Biochemist: A tryptophan on one of the target's helices stands out at this site. The target is a 2'-5' RNA ligase family protein from Alphaproteobacteria, and the binder is a nanobody, numbered sequentially along its chain.

Target: MLVIVSRLDIGAADRKWIEGIRRDHDPQRAIIDAHFTHVFPFAFSSTAEVISHAATIAASTDVVTFQLSKAAAVRDATAPRSLVFLLPTEGELEIRRLHDRLYSGVLAPMLRADIPFVSHVTVAAFDRNDEAERMARELEPFNTQGKLTAMDLLEFDGATVTELHRFQFR

Starting nanobody: EVQLVESGGGLVQAGESLRLSCAASGSLDKFLQAGWYRQPPGKQREGVAAIKYDGTTNYAESVKGRFAISKANAKNTVYLQMNSLRPEDTAVYYCKVFDDLKTYWGQGTQVTVSS

Co-folded model of the target and the binder:
């Protein structure tokens, strides 16, 4: 499965805070660090076509300055659990536009139109929704400012993540 | 194990000020974030103010301009200066710290604001 993400360019204290939460509560903590997902996991026959497409989009994408300052509990559509998201209060429109531009051309058929896009950083998963809601309330107030300077094409084989290509933003 | 002890709560009239203190049993400069939370009667605990390792502060909208969080690393103490208090600020106030291992909570101190 392929996926396109951006990792966070954030200060050391914020990184330790986010990764500290994820260490205790995020099943993916050992697989990938905190990130925004731009293109969700998909199967594709030609990695080279995906790289060419993503490179074209990245070449016309400015560095995104963002602020995360809201948290929300969200029911996972794919498993019987609730997730805790950190949500952008600045940069959301730029991330949404990047998502939309990536789901064009060769990737247009991969869009799940039945799933609304919400830009987010996942930090936790809980079996019980009330635990996720409590964490979301108790994470605020916070303000993590940072940048997205690149995006990465990753391959996930069920256990490990392999970085196939990094695309710098302009 | 880190222990947190809050003090400075009490009964005050609307418009008055209080200063809460939270004394930590460990070195405060090792905590990535400290904060104040409150639980109003019959409601869920909510965030009030936070201070990061680098001194950056964040506030709930309801207290911006009235409350100020600070810390004194030499004294291992986190403070909440509460000005222009209102009856809706009535709550048990809790100190929280986060290190790179886990979160610690204090026992809480009652603040009651009468009209």
């Amino acid at each position: 499965m392929l996926v396109i993400v951006s990792r966070l360019d954030i200060g050391a204290a914020d990184r330790k805070w986010i990764e500290g939460i994820r260490r205790d509560h995020d099943p993916q903590r050992a697989i990938i660090d905190a990130h925004f997902t731009h293109v969700f996991p998909f199967a594709f026959s030609s990695t080279a076509e995906v790289i060419s497409h993503a490179a074209t989009i990245a070449a016309s994408t400015d560095v995104v300055t963002f602020q995360l300052s809201k948290a929300a509990a969200v029911r996972d559509a794919t498993a019987p659990r609730s997730l805790v998201f950190l949500l952008p209060t600045e940069g959301e429109l730029e991330i949404r536009r990047l998502h939309d531009r990536l789901y064009s051309g060769v990737l247009a058929p991969m869009l799940r139109a039945d799933i609304p896009f919400v830009s987010h950083v996942t930090v936790a998963a809980f079996d019980r929704n009330d635990e996720a809601e409590r964490m979301a309330r108790e994470l605020e107030p916070f303000n993590t400012q940072g940048k997205l300077t690149a995006m990465d094409l990753l391959e996930f084989d069920g256990a490990t993540v392999t970085e196939l290509h990094r695309f710098q933003f302009r | 194990e880190v222990q947190l002890v809050e003090s400075g709560g009490g009964l005050v009239q609307a418009g008055e000020s209080l200063r809460l203190s939270c004394a930590a049993s460990g070195s405060l400069d090792k905590f990535l974030q400290a904060g104040w939370y409150r639980q109003p009667p019959g409601k869920q605990r909510e965030g009030v103010a936070a201070i990061k390792y680098d001194g950056t502060t964040n506030y709930a909208e309801s207290v911006k301009g009235r409350f100020a969080i600070s810390k004194a690393n030499a004294k291992n103490t986190v403070y909440l200066q509460m000005n222009s208090l209102r009856p809706e600020d009535t709550a048990v106030y809790y100190c929280k710290v986060f290190d790179d291992l886990k979160t610690y909570w204090g026992q809480g101190t009652q603040v009651t604001v009468s009209s």

Structural biologist: That is W17, flanked by A13, D14, K16, G20 and R23. The site also includes R137 and E138 on another helix, and the loop through P141, F142 and N143. All structures and binding effects here are a prediction model's presumably reasonable guesses, not measurements. Each variant is built on and compared with the reference, the best design so far.

Biochemist: Nanobody Q33, in CDR1, rests against target W17. What does Q33R do?

Structural biologist: It is predicted to be deleterious. Arginine keeps the W17 contact and adds a salt bridge to target D14, so the contacts don't explain the drop.

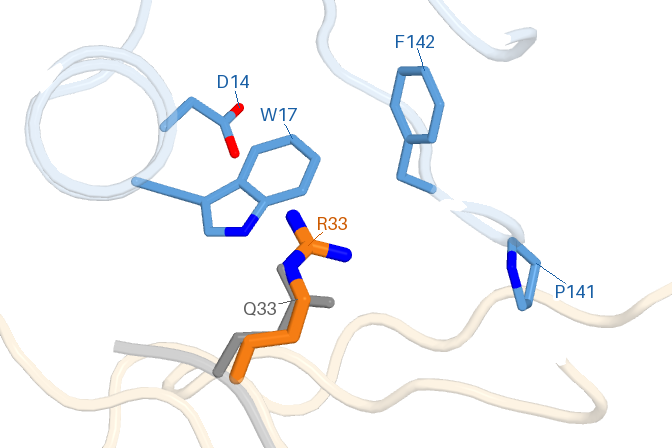
Q33R near target D14, W17, P141 and F142, with the old side chain gray, the new one orange and target residues blue. Dashes in these pictures mark polar contacts in a single prediction; the text goes by what most predictions agree on, which may be fewer bonds.

Biochemist: And Q33W, at that same contact with W17?

Structural biologist: It ranks far lower, and no reliable complex emerges. There may be too little room for a second indole.

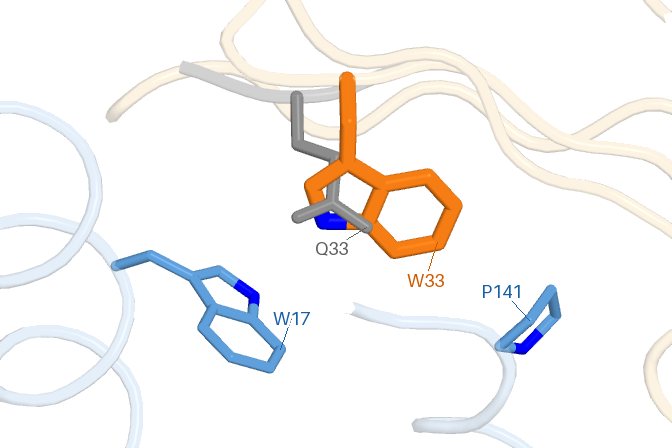
Q33W beside target W17 and P141.

Biochemist: What about Y59M, F98Y and L101V? F98 in CDR3 lies against target W17 and G20, while Y59 grazes P141 and L101 grazes R23 and D24.

Structural biologist: Predicted binding is much weaker, with the placement uncertain. Tyrosine's hydroxyl may suit that nonpolar patch poorly, but any of the three could be responsible.

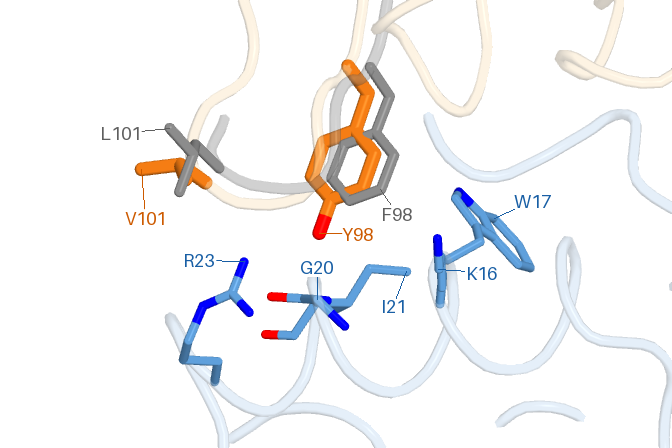
F98Y and L101V with target K16, W17, G20, I21 and R23.

Biochemist: Next is N58W with F98I. N58 in CDR2 lies along the target's P141 to N143, and F98 covers W17 and G20.

Structural biologist: The pair underperforms badly in silico and cannot be docked with confidence. Tryptophan might crowd the loop, or isoleucine might cover the helix less well than a flat ring.

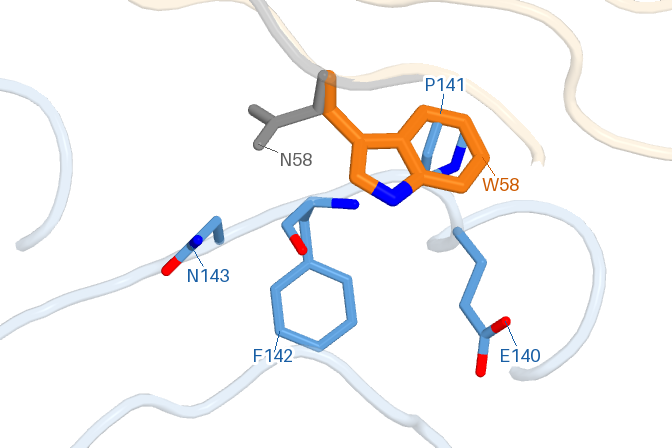
N58W, laid onto the reference pose, with target E140 to N143.

Biochemist: K96 in CDR3 hydrogen-bonds to the backbone of target E138. How does K96V fare?

Structural biologist: The predicted effect is strongly negative, leaving no dependable pose. Valine cannot make that bond, and it removes a positive charge near an acidic residue, which may matter too.

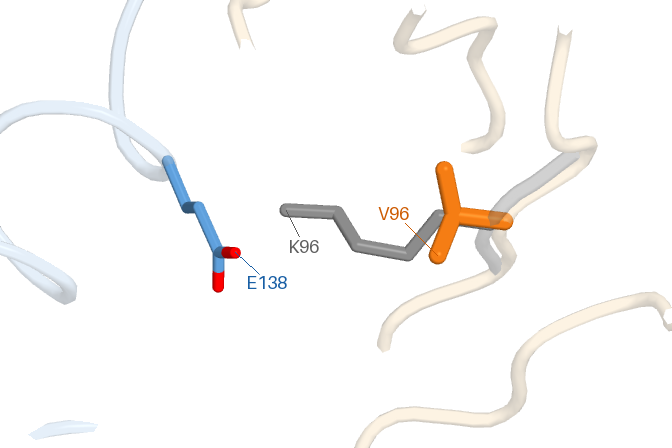
K96V, laid onto the reference pose, near target E138.

Biochemist: Take N58Y, Y59E and D100Y. N58 and Y59 face the target's P141 loop, and D100 has a backbone hydrogen bond to R23.

Structural biologist: This variant ranks far lower, with no trustworthy binding geometry. A bulky ring at 58 is again a suspect, though it is not isolated.

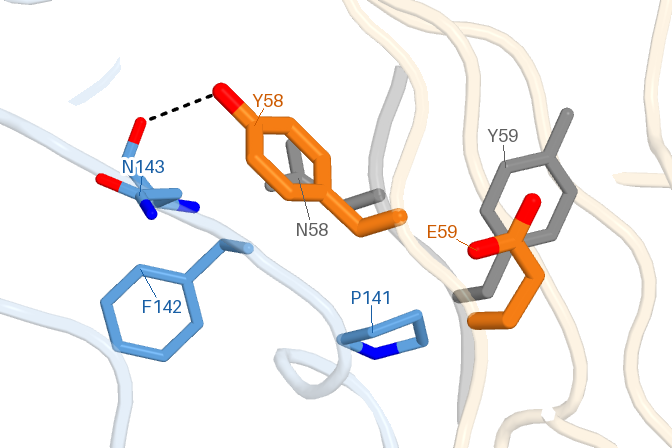
N58Y and Y59E beside target P141, F142 and N143.

Biochemist: Now L32I and L101F. L32 in CDR1 touches target K16, and L101 only skims R23 and D24.

Structural biologist: Together they are predicted to be beneficial, and both carry forward. I32 reaches W17 as well as K16, while F101 stays peripheral. Nanobody K52 gains contact with A13 and W17, and Y53 with K16. Closer packing on the helix seems to outweigh losing the K52 and N58 contacts with N143 and the K96 bond to E138, so that bond is apparently dispensable.

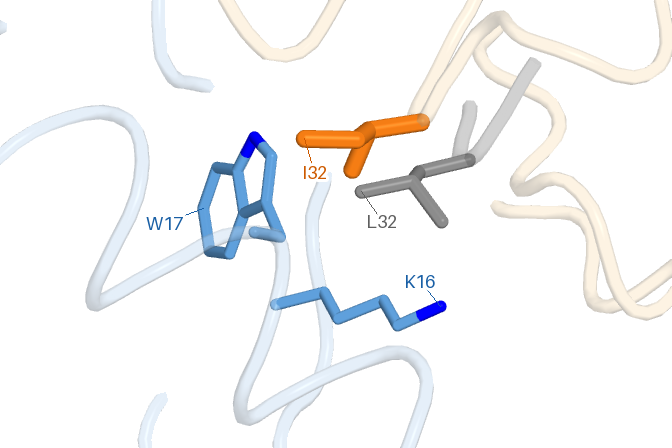
L32I against target K16 and W17.

Biochemist: What of N58P with D100N? N58 now touches target P141 and F142, and D100 still bonds to R23.

Structural biologist: Predicted binding is weaker. P58 reaches N143, and the K52 and K96 hydrogen bonds return, but N100 loses steady contact and K52 no longer packs against A13, D14 and W17. Trading helix packing for those bonds looks unfavorable.

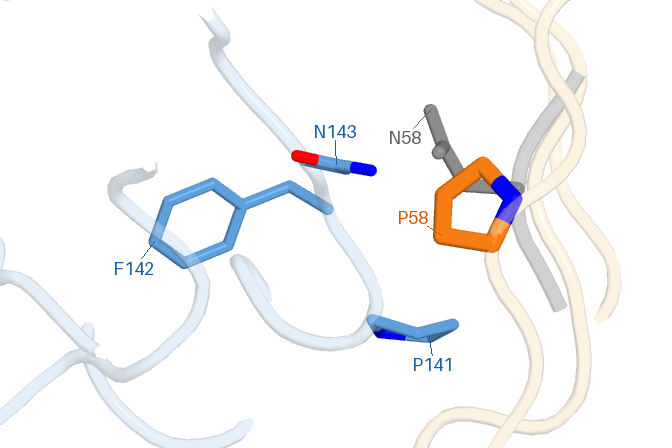
N58P alongside target P141, F142 and N143.

Biochemist: Then Y59I and F98W? Y59 hardly meets target P141, whereas F98 now contacts W17, G20 and I21.

Structural biologist: The variant ranks much lower. I59 stays marginal and W98 misses I21. Nanobody Q33 loses W17 and W105 loses E138, although D100 gains a salt bridge to R23. The larger ring may push the surfaces apart.

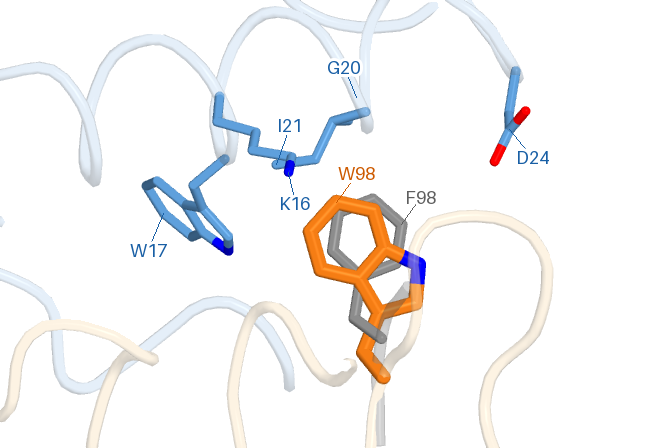
F98W among target K16, W17, G20, I21 and D24.

Biochemist: Consider Y59W, D100N and K102F. Y59 brushes target P141, D100 bonds to R23, and K102 brushes D24.

Structural biologist: They are predicted to be strongly deleterious. W59 and N100 keep the old contacts, and F102 has no stable partner. Removing charges near R23 and D24 might hurt, but the contacts explain little.

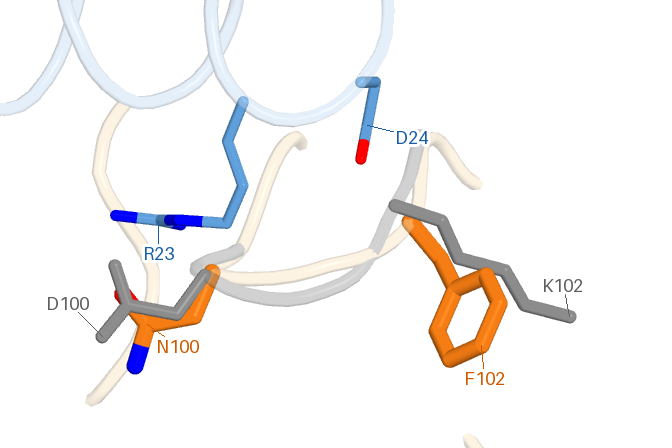
D100N and K102F near target R23 and D24.

Biochemist: How about Y53Q with the reversion F101L? Y53 in CDR2 leans on target A13 and K16, and F101 skims R23 and D24.

Structural biologist: The predicted effect is large and negative. Q53 only grazes A13, and L101 remains peripheral. Q33 loses W17 and K52 loses packing with A13 and D14, even as the K52 and K96 hydrogen bonds reappear. The tyrosine ring plausibly helps seat CDR2 on the helix.

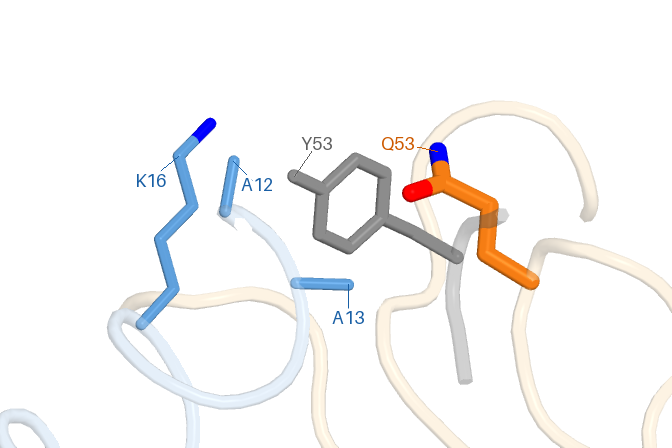
Y53Q beside target A12, A13 and K16.

Biochemist: And D54Y with F98K? D54 touches target A13, and F98 covers W17, G20 and I21.

Structural biologist: They underperform by a wide margin in silico, without a credible pose. Burying lysine on a nonpolar patch is probably costly, though the added bulk at 54 may contribute.

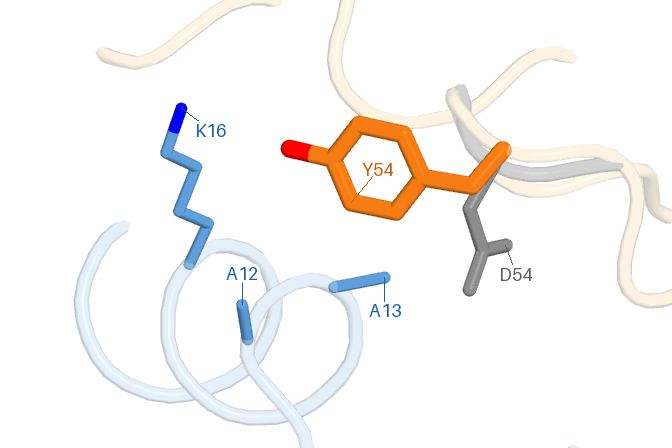
D54Y, laid onto the reference pose, with target A12, A13 and K16.

Biochemist: What does D100E do, given D100's backbone bond to target R23?

Structural biologist: It ranks higher and becomes the reference. Yet E100 has only a glancing contact with R23, so the contacts don't account for the gain. A longer acid may simply suit the neighborhood of basic K16 and R23.

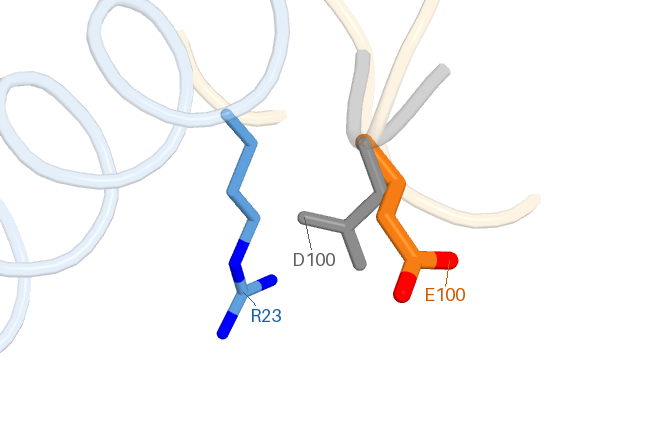
D100E near target R23.

Biochemist: Next, Q33R with F98E. Both original residues touch target W17, and F98 also meets G20 and I21.

Structural biologist: Predicted binding is far weaker. R33 stays on W17 and hydrogen-bonds to the backbone of L139 and P141. E98 hydrogen-bonds to W17 but gives up the ring's packing, and K52 loses W17. Polar bonds appear to be a poor replacement for nonpolar cover.

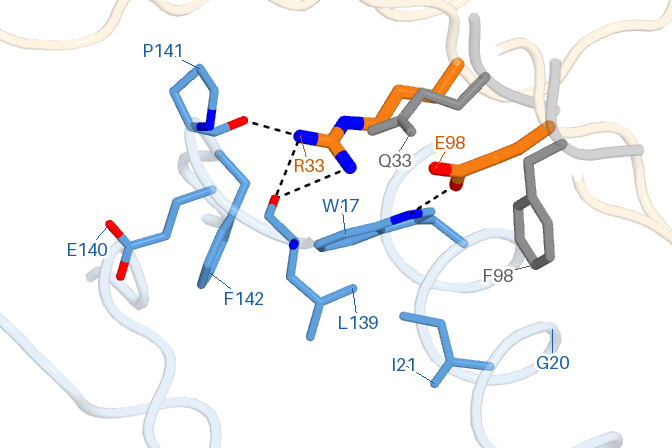
Q33R and F98E with target W17, G20, I21 and L139 to F142.

Biochemist: What about K30G, Q33R and N58S? K30 has no lasting target contact, Q33 touches W17, and N58 touches P141 and F142.

Structural biologist: This set ranks far lower. The new residues keep the same partners, but I32 and K52 both lose W17, despite some gains elsewhere, including E100 against K16. Arginine, already unfavorable alone, is a suspect, and glycine may loosen CDR1.

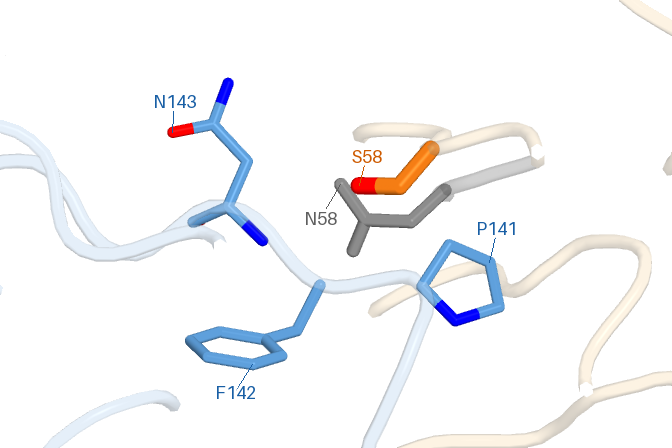
N58S next to target P141, F142 and N143.

Biochemist: Now F31M, K52L and N58S. F31 has no regular target partner. K52 lies against A13, D14 and W17, with a salt bridge to D14, and N58 meets P141 and F142.

Structural biologist: The combination outperforms the reference in silico and replaces it. M31 stays out of contact, and L52 keeps the packing without the salt bridge. S58 adds a hydrogen bond to the N143 backbone, and E100 forms a salt bridge with K16. Position 52 may mainly need nonpolar contact, but the credit cannot be divided.

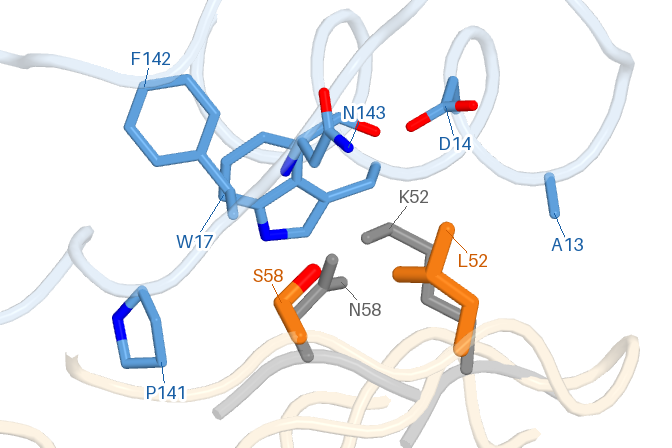
K52L and N58S with target A13, D14, W17 and P141 to N143.

Biochemist: How do L52Y and Y53W fare? L52 sits on target A13, D14 and W17, and Y53 on A13 and K16.

Structural biologist: They are predicted to be highly deleterious, and the complex becomes uncertain. Enlarging both neighbors may overfill the space against the helix.

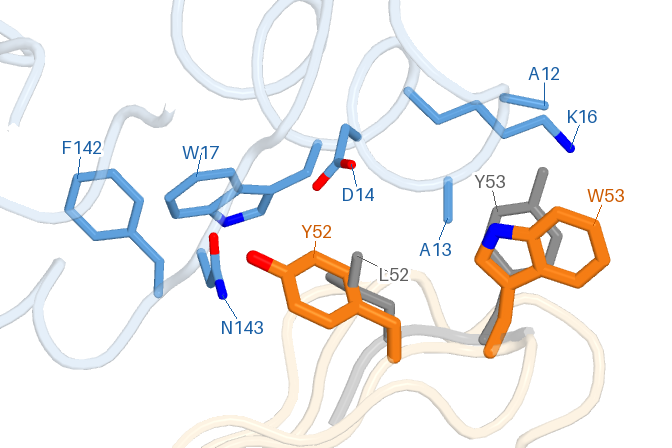
L52Y and Y53W with target A13, D14, K16, W17 and nearby residues.

Biochemist: And S58P? S58 touches target P141 and F142 and bonds to the N143 backbone.

Structural biologist: It ranks far lower, with no convincing pose. Proline cannot donate a hydrogen bond and may strain the strand. It did dock in an earlier, also unfavorable variant, so the severity may depend on context.

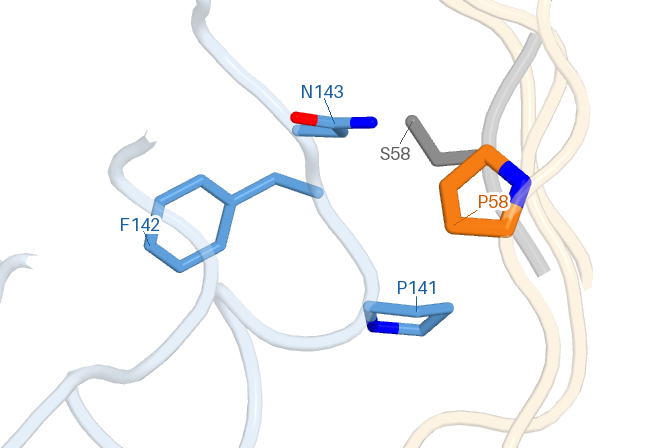
S58P beside target P141, F142 and N143.

Biochemist: Which design comes out best overall?

Structural biologist: The one carrying F31M, L32I, K52L, N58S, D100E and L101F. It ranks far above the start, with a confidently predicted interface.

Final nanobody: EVQLVESGGGLVQAGESLRLSCAASGSLDKMIQAGWYRQPPGKQREGVAAILYDGTTSYAESVKGRFAISKANAKNTVYLQMNSLRPEDTAVYYCKVFDEFKTYWGQGTQVTVSS

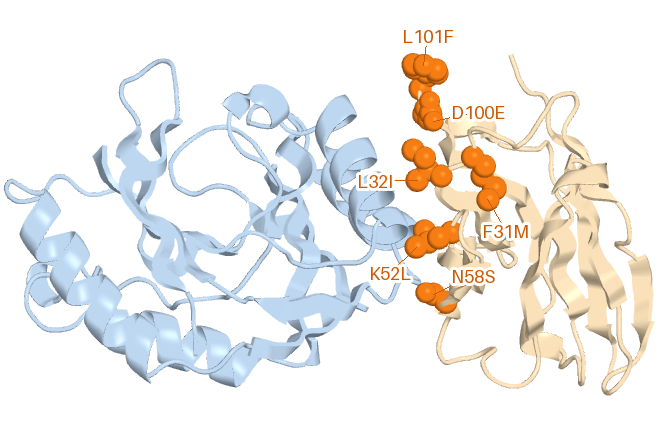
The final complex, with the target pale blue, the nanobody pale orange and side chains that differ from the start as orange spheres.

Biochemist: So what does this target want from a binder?

Structural biologist: The predictions favor close, mostly nonpolar cover of the W17 helix. Nanobody I32, Q33, L52 and F98 surround that tryptophan, while Y53 and D54 meet A13. That suggests aliphatic side chains at 32 and 52, glutamine at 33, tyrosine at 53 and phenylalanine at 98. At the edges, they favor glutamate at 100, facing target K16 and R23, and a small hydrogen-bonding residue at 58, facing P141 to N143. Framework Y37, R45 and W105 hold target E138, and Q44 holds R137, though none of them is varied.

The predictions argue against enlarging 33, replacing F98, putting valine at 96, proline at 58 or bulkier rings in CDR2, and trading helix packing for extra polar bonds. Many of these preferences rest on combined substitutions, and whether any design really binds is unknown.